User: The target is a STAS domain-containing protein from Magnetospirillum: MGQTLDYKFDGDSIHLSGDLVFDAHPQWRQMLRQMPAPRPNSRIRLDMTGLRQLDAAGLGLLLITHDTLKAQGASLTVTAPQGQVRRVLEVSGFAAMVEIES

The starting binder is a nanobody, numbered sequentially along its chain: DVQLVESGGGLVQAGGSLRLSCAASGFTLSTSTSYWGRQAPGKGREWVSGIIGDGSLTAYASSVKGRFTISRDNAKNTLYLQMNNLKPEDTALYYCVKIQPTPGSEGRVIDYDYYWGQGTQVTVSS

Co-folded model of the target and the binder:
């Protein structure tokens, strides 16, 4: 059965592909459970090059992840959002909460 | 068990105001990530506004910025959305979401619990 969201760990980066939408929450939860404890002052990068869709539920998942990492002395950065995903991040005002890099 | 209950919706003329509330019942939730979304007929779920942390960080969709204000009363575990200068395009089912972190295993990022309300209808007549 195909999954809505796929992820691959690569050091402090996580490469996302597919759709970060409501139906992706089981894969997102599994990803969080598999993450090693972040080093203090480290930056966790979500590479969105392969992410095709983002909706309001996905933004919520990003925000709780950011808040959780911040409580552990780390930070979340979103990199390389494309197309619809970039537009959603821009129109939502998301950059006021989480750092976005091109 | 935890239940989110939205209220404050209704029928209002364009230019009017409504204040939506989202309260937990039967259990007190911690204050972490909360947001309002909406869904109009023929459209997907749209992000409206979110609030995180101690309430100091907020974000608004460009379509509502300057007209809507999100706020939170931590003592009452209640999320609010003040909606001013309403337009027919704001007609939708408005729902709140709370995502509460749960204690995770040692060495792992905290898991989370995910709660949705049933929504409250806002209808703006021209």
């Amino acid at each position: 059965m195909g999954q809505t969201l796929d992820y691959k760990f690569d050091g402090d980066s996580i490469h996302l592909s597919g759709d970060l939408v409501f139906d992706a929450h089981p894969q997102w939860r599994q990803m969080l459970r598999q993450m090693p404890a972040p080093r203090p002052n480290s930056r966790i990068r979500l590479d969105m090059t392969g992410l095709r869709q983002l909706d309001a539920a996905g933004l919520g998942l990003l925000l709780i992840t950011h808040d959780t990492l911040k409580a552990q002395g780390a930070s979340l950065t979103v990199t390389a959002p494309q197309g619809q995903v970039r537009r959603v991040l821009e129109v939502s005002g998301f950059a006021a909460m989480v750092e976005i890099e091109s | 068990d935890v239940q989110l209950v939205e209220s404050g919706g209704g029928l209002v003329q364009a230019g009017g105001s409504l204040r939506l509330s989202c309260a937990a019942s039967g259990f007190t939730l911690s204050t972490s990530t909360s947001y309002w979304g909406r869904q109009a007929p023929g459209k997907g779920r749209e992000w409206v506004s979110g609030i995180i942390g101690d309430g100091s960080l907020t974000a608004y969709a460009s379509s509502v910025k300057g007209r809507f204000t999100i706020s939170r009363d931590n003592a009452k575990n209640t999320l609010y959305l003040q909606m001013n200068n309403l337009k027919p395009e704001d007609t939708a089912l408005y729902y709140c979401v709370k995502i509460q972190p749960t204690p995770g295993s040692e060495g792992r990022v905290i898991d989370y619990d995910y709660y949705w309300g049933q929504g409250t209808q806002v209808t703006v007549s021209s």

Where does it sit?

Advisor: On a mostly helical surface. The target's Ala56, Gly60, Leu63, Ile64 and Met97 form a nonpolar patch under the binder's CDR1, CDR2 and framework, while CDR3 reaches the target's Trp28, Arg29 and Arg33. All structures and changes in binding here are computed, not measured.

User: What do the replacements Arg108His and Asp111Ser do in CDR3?

Advisor: The variant is a poorer predicted binder. Arg108 hydrogen-bonds to the backbone of the target's Arg33, and Asp111 forms salt bridges with Arg29 and Arg33. Serine cannot pair charges, but the variant has no reliable pose, and either replacement could be responsible.

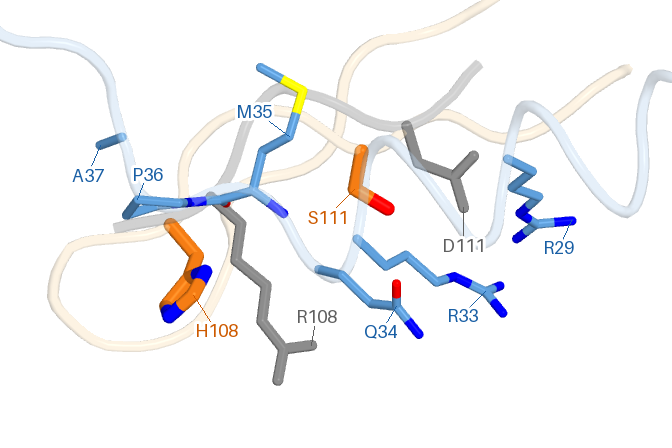
Arg108His and Asp111Ser near the target's Arg29 and Arg33, with old side chains gray, new ones orange and target residues blue. Throughout, dashed lines are the polar contacts of just the one model drawn; some don't hold up in repeat predictions, and the text doesn't count them.

User: And Gly107Ser, in the same loop?

Advisor: It is strongly disfavored by the calculation. Gly107 only grazes the target's Ala37, and the variant cannot be placed confidently. Perhaps the loop needs a backbone bend that glycine makes easily.

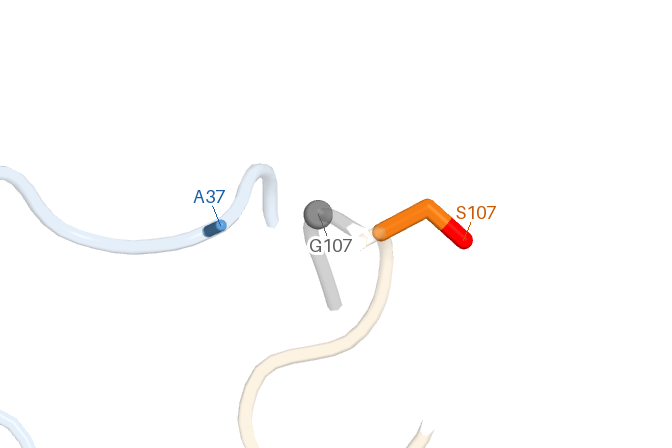
Gly107Ser beside the target's Ala37.

User: What about Asp111Glu?

Advisor: It is predicted to bind much more weakly, with no dependable pose. Glutamate keeps the charge but adds a carbon, so pairing with the target's two arginines probably depends on reach too.

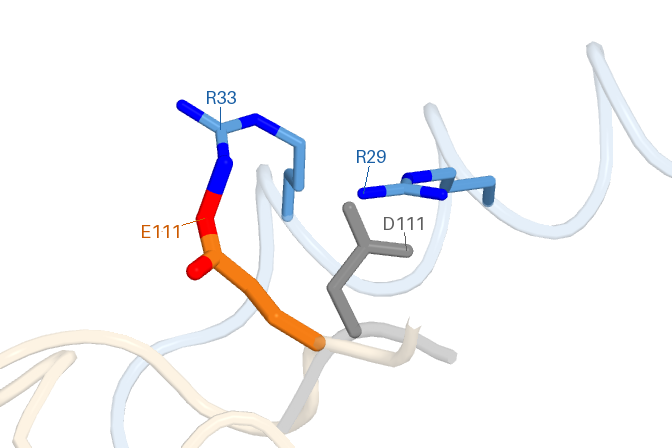
Asp111Glu with the target's Arg29 and Arg33.

User: Ser32Asp in CDR1, with Tyr112Thr in CDR3?

Advisor: That variant comes out far behind in the prediction, its placement uncertain. Ser32 brushes the target's Ile64 and Asp67, where aspartate could meet repulsion. Tyr112 lies against Trp28, Arg29, Leu32 and Leu61, a span threonine is unlikely to cover.

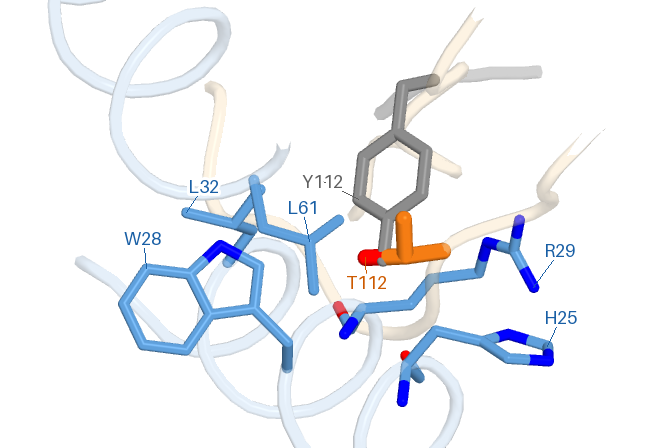
Tyr112Thr overlaid on the earlier pose, near the target's Trp28, Arg29, Leu32 and Leu61.

User: How does Ile52Leu fare in CDR2?

Advisor: It is expected to be a stronger binder and becomes the best design so far. Leucine keeps isoleucine's contacts with the target's Leu63 and Met97 and adds His66, suggesting that branching farther from the backbone fits better. Nearby, the binder's Thr33 and Ser56 gain hydrogen bonds to Asp67 and Lys70.

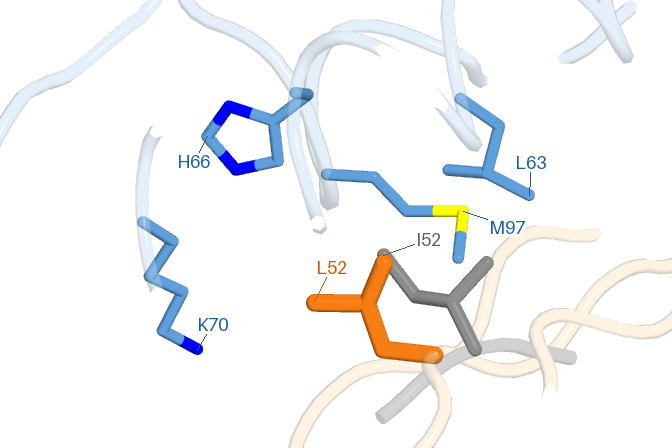
Ile52Leu among the target's Leu63, His66, Lys70 and Met97.

User: What does Gly107Ser do on this background?

Advisor: It is again a much poorer predicted binder, without a trustworthy pose. Gly107 has no persistent target contact here, so contacts do not explain it; loop shape might.

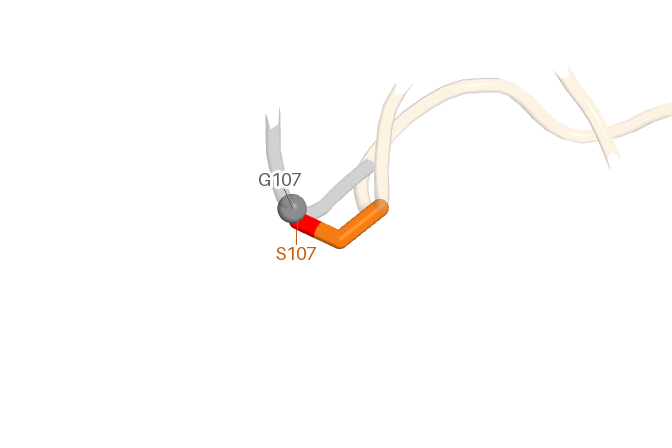
Gly107Ser, with no target residue close enough to draw.

User: Tyr35Trp in CDR1, with Ala59Ile in CDR2?

Advisor: The calculation strongly disfavors the pair and settles on no pose. Tyr35 rests on the target's Ala56 and Gly60, hydrogen-bonding to the Ala56 backbone, while Ala59 touches Met97. Either larger side chain might crowd the interface.

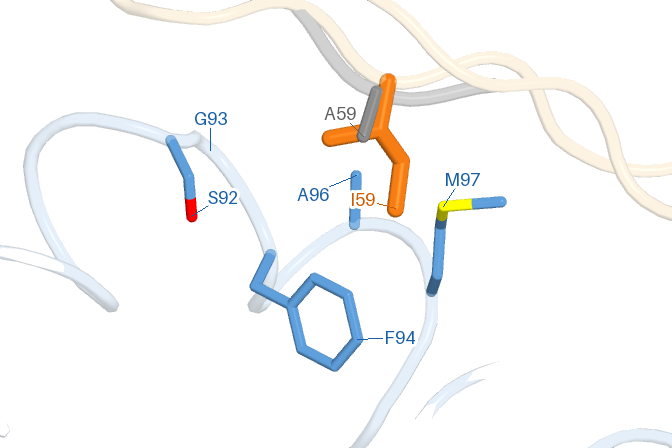
Ala59Ile overlaid on the earlier pose, near the target's Phe94 and Met97.

User: Ile110Ser and Tyr112Phe, both in CDR3?

Advisor: Together they are predicted to bind far more weakly, and the arrangement is unresolved. Ile110 contacts the target's Leu32, and Tyr112 hydrogen-bonds to His25. The replacements remove nonpolar bulk and a hydroxyl respectively, and either could matter.

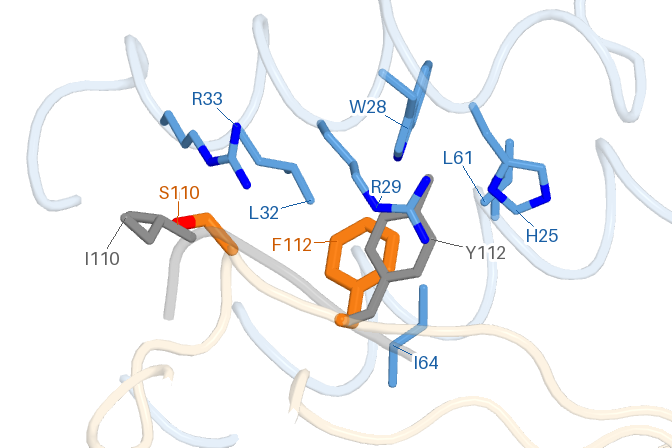
Ile110Ser and Tyr112Phe overlaid on the earlier pose, near the target's His25, Trp28 and Leu32.

User: Tyr35Gln with Tyr114Leu?

Advisor: This is expected to be a much weaker binder, with no reliable placement. Like Tyr35, CDR3's Tyr114 combines packing with a hydrogen bond to the target's backbone, touching His25, Ala57 and Leu61 and bonding to Ala57. Neither glutamine nor leucine offers a ring tipped with a hydroxyl.

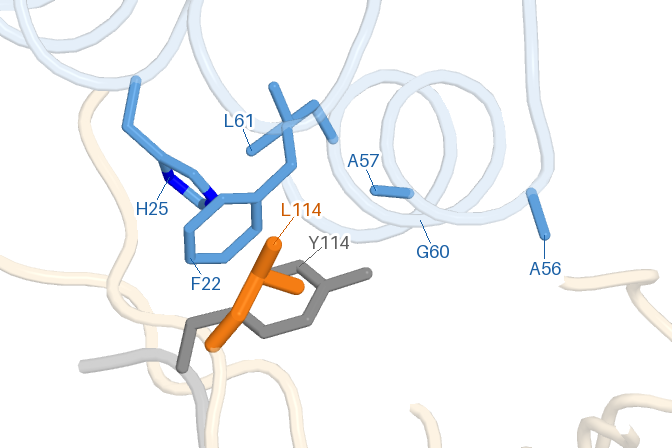
Tyr114Leu overlaid on the earlier pose, near the target's His25, Ala57 and Leu61.

User: And Asp111Arg?

Advisor: It falls far behind in the prediction. No convincing pose emerges, but a positive charge would face the target's Arg29 and Arg33, aspartate's salt-bridge partners, so repulsion is plausible.

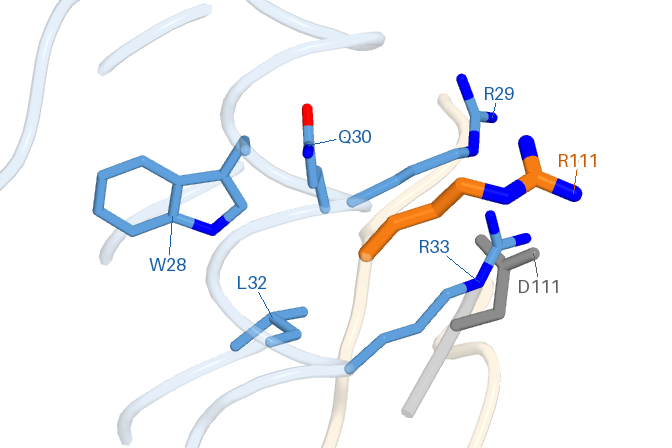
Asp111Arg overlaid on the earlier pose, by the target's Arg29 and Arg33.

User: Leu52Trp with Tyr114Trp?

Advisor: The variant is heavily disfavored by the calculation, and its pose is unclear. Tryptophan may be too bulky for Leu52's place among the target's Leu63, His66 and Met97, or unable to reproduce Tyr114's bond to Ala57.

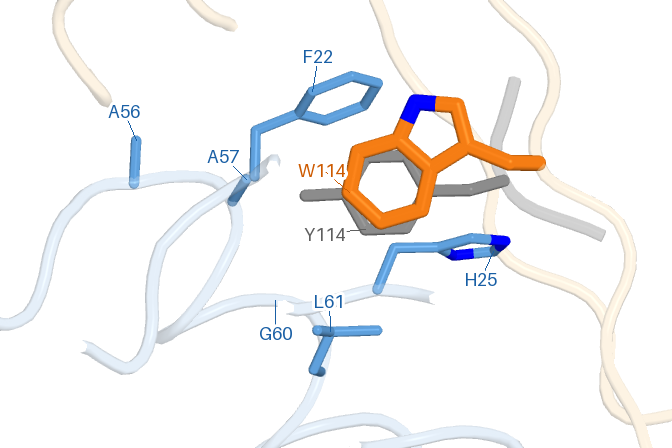
Tyr114Trp near the target's His25, Ala57 and Leu61.

User: Ser105Thr and Val109Leu, in CDR3?

Advisor: These give a poorer predicted binder. Neither residue at 105 holds a target contact. Val109 touches the target's Thr68; leucine adds Met35, Pro38, Leu69 and a backbone hydrogen bond to Met35. However, the binder's Tyr35 loses its bond to Ala56 and Arg108 leaves Ala37, so local gains may cost fit elsewhere.

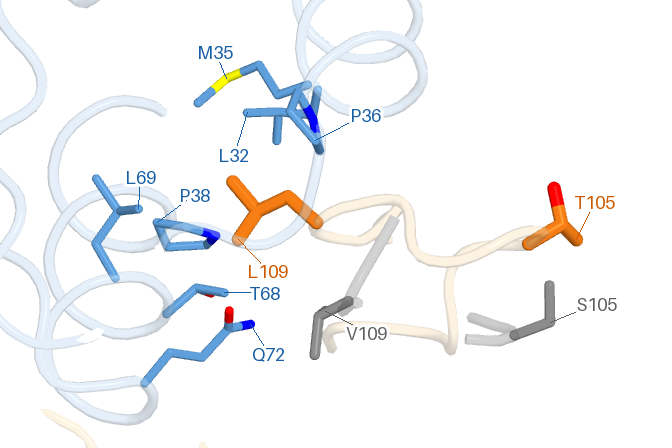
Val109Leu and Ser105Thr, with the old binder overlaid on the new pose, and the target's Met35, Pro38, Thr68 and Leu69.

User: Ile51Tyr, in CDR2?

Advisor: Binding is predicted to be much weaker, with no credible pose. Ile51 only skims the target's Leu63 and Met97, which explains little. This position usually points into a nanobody's core, where tyrosine may not fit.

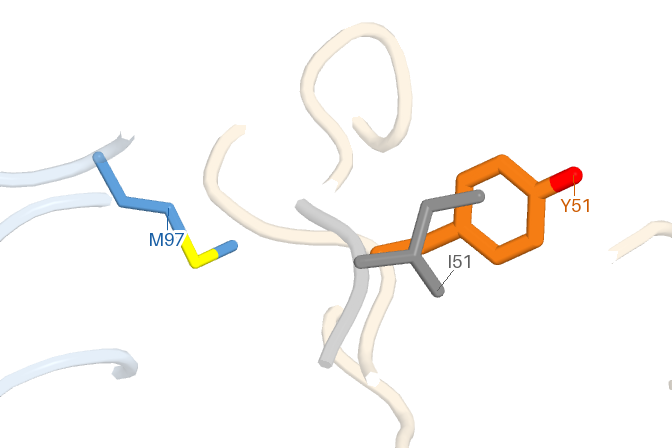
Ile51Tyr overlaid on the earlier pose, near the target's Met97.

User: Pro101Gly, in CDR3?

Advisor: It comes out ahead in the prediction and is now the best design so far. Proline rests against the target's Ile64, whereas glycine hardly reaches it. Contacts do not explain the gain; a freer backbone may let the loop settle.

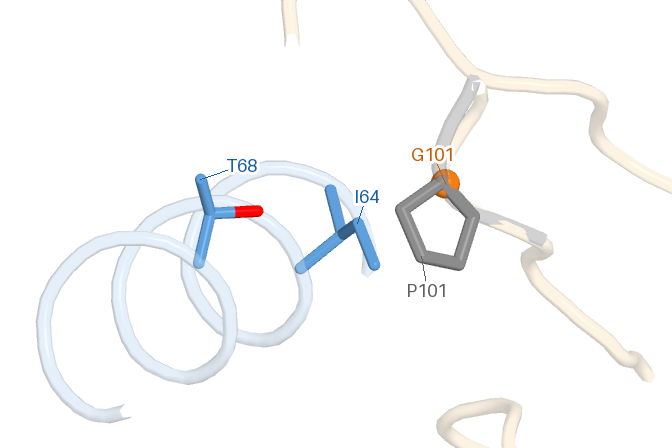
Pro101Gly by the target's Ile64 and Thr68.

User: Ile99Trp, near the start of that loop?

Advisor: Expect a much weaker binder. Isoleucine covers the target's Gly60 and Ile64, but tryptophan keeps only Ile64. The ring seems to displace CDR3: Gly107 and Val109 gain hydrogen bonds, but Val109 leaves the target's Thr68 and Tyr112 loses its bond to His25.

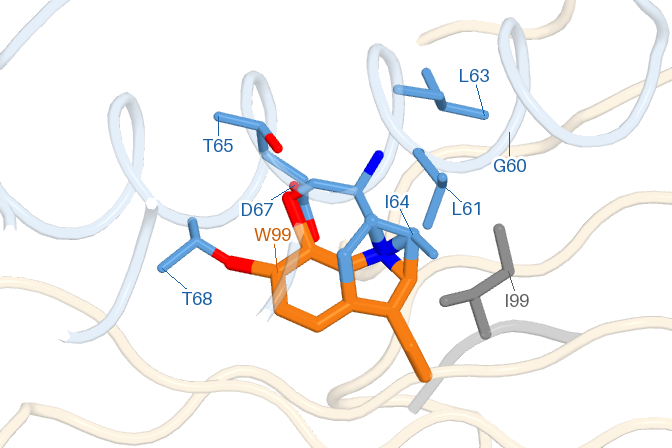
Ile99Trp near the target's Gly60 and Ile64.

User: Thr33Val in CDR1, with Leu57Gln in CDR2?

Advisor: The pair is favored by the calculation and becomes the best design so far. Valine gives up threonine's hydrogen bond to the target's Asp67 but packs against Leu63, Ile64 and Asp67. Glutamine keeps leucine's Met97 contact, reaches Lys70 and hydrogen-bonds to His66, although the binder's Asp54 loses a salt bridge to Lys70. Both seem to suit their surroundings, but neither can be credited alone.

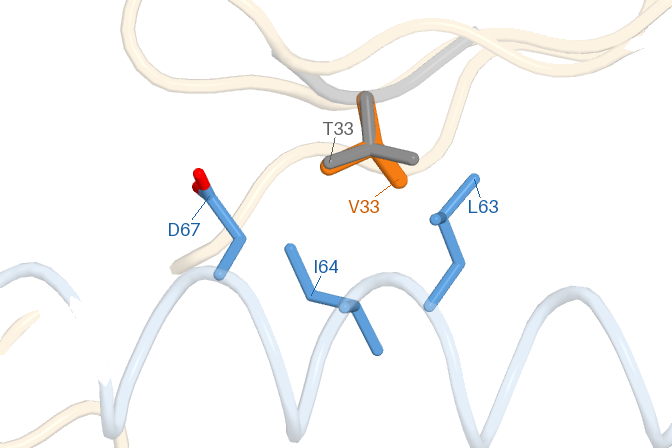
Thr33Val with the target's Leu63, Ile64 and Asp67.

User: Tyr35Val with Gly101Glu?

Advisor: That is a far poorer predicted binder. Valine loses tyrosine's hold on the target's Ala56 and Gly60 and just brushes Leu63. Glutamate gains packing on Ile64 but brings its negative charge close to Asp67. Both may contribute.

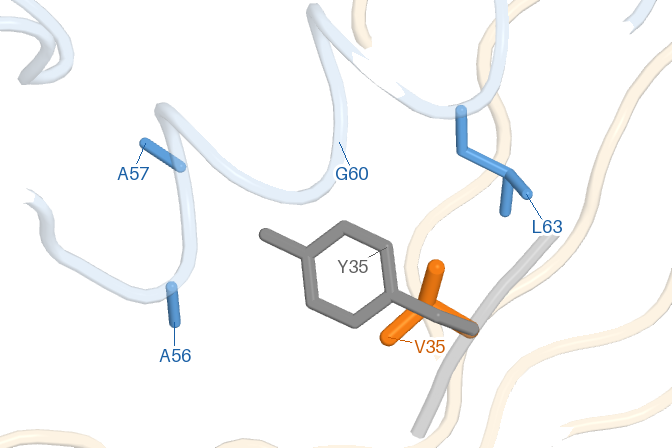
Tyr35Val near the target's Ala56, Gly60 and Leu63.

User: Leu52Phe with Tyr114Asp?

Advisor: The prediction puts it far behind. Phenylalanine keeps the target's Leu63 and Met97 but loses leucine's contacts with His66, Asp67 and Lys70, and the binder's Gln57 no longer bonds to His66. Aspartate trades tyrosine's contacts with Ala57 and Leu61 for a hydrogen bond to His25. Their separate costs are unknown.

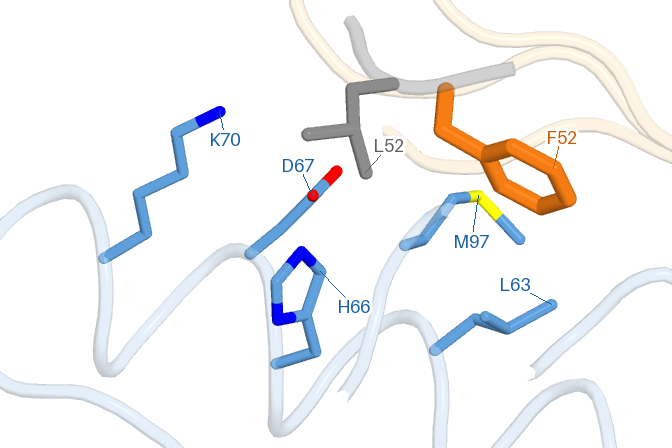
Leu52Phe among the target's Leu63, His66, Asp67, Lys70 and Met97.

User: Which design is best overall?

Advisor: The one carrying Thr33Val, Ile52Leu, Leu57Gln and Pro101Gly. It has a confidently modelled interface and is predicted to bind much more tightly than the start: DVQLVESGGGLVQAGGSLRLSCAASGFTLSTSVSYWGRQAPGKGREWVSGILGDGSQTAYASSVKGRFTISRDNAKNTLYLQMNNLKPEDTALYYCVKIQGTPGSEGRVIDYDYYWGQGTQVTVSS

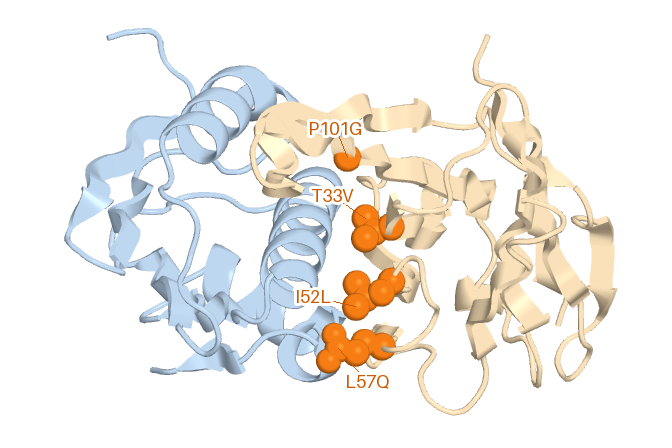
The final complex, target pale blue and binder pale orange, with side chains that differ from the start as orange spheres.

User: What does this target want from a binder?

Advisor: The predictions favor medium-sized aliphatic side chains over the target's Gly60, Leu63, Ile64 and Met97: leucine at binder position 52, isoleucine at 99, and valine at 33, the last alongside a polar Gln57 that reaches His66.

They favor keeping Tyr35 and Tyr114, which bond to the target's backbone at Ala56 and Ala57, and Tyr112 against Trp28, Leu32 and Leu61, though these tyrosines are only replaced in paired changes. The binder's framework residues Trp47 and Trp116 add packing on the target's Phe94 and Phe22, but are untested. Facing Arg29, position 111 does best with short, negatively charged aspartate, and glycine is preferred at 101 and 107, probably for loop shape.

The predictions argue against large rings at 51 and 99, a longer or positive side chain at 111 and, less certainly, aromatics at 52 or negative charges near the target's Asp67.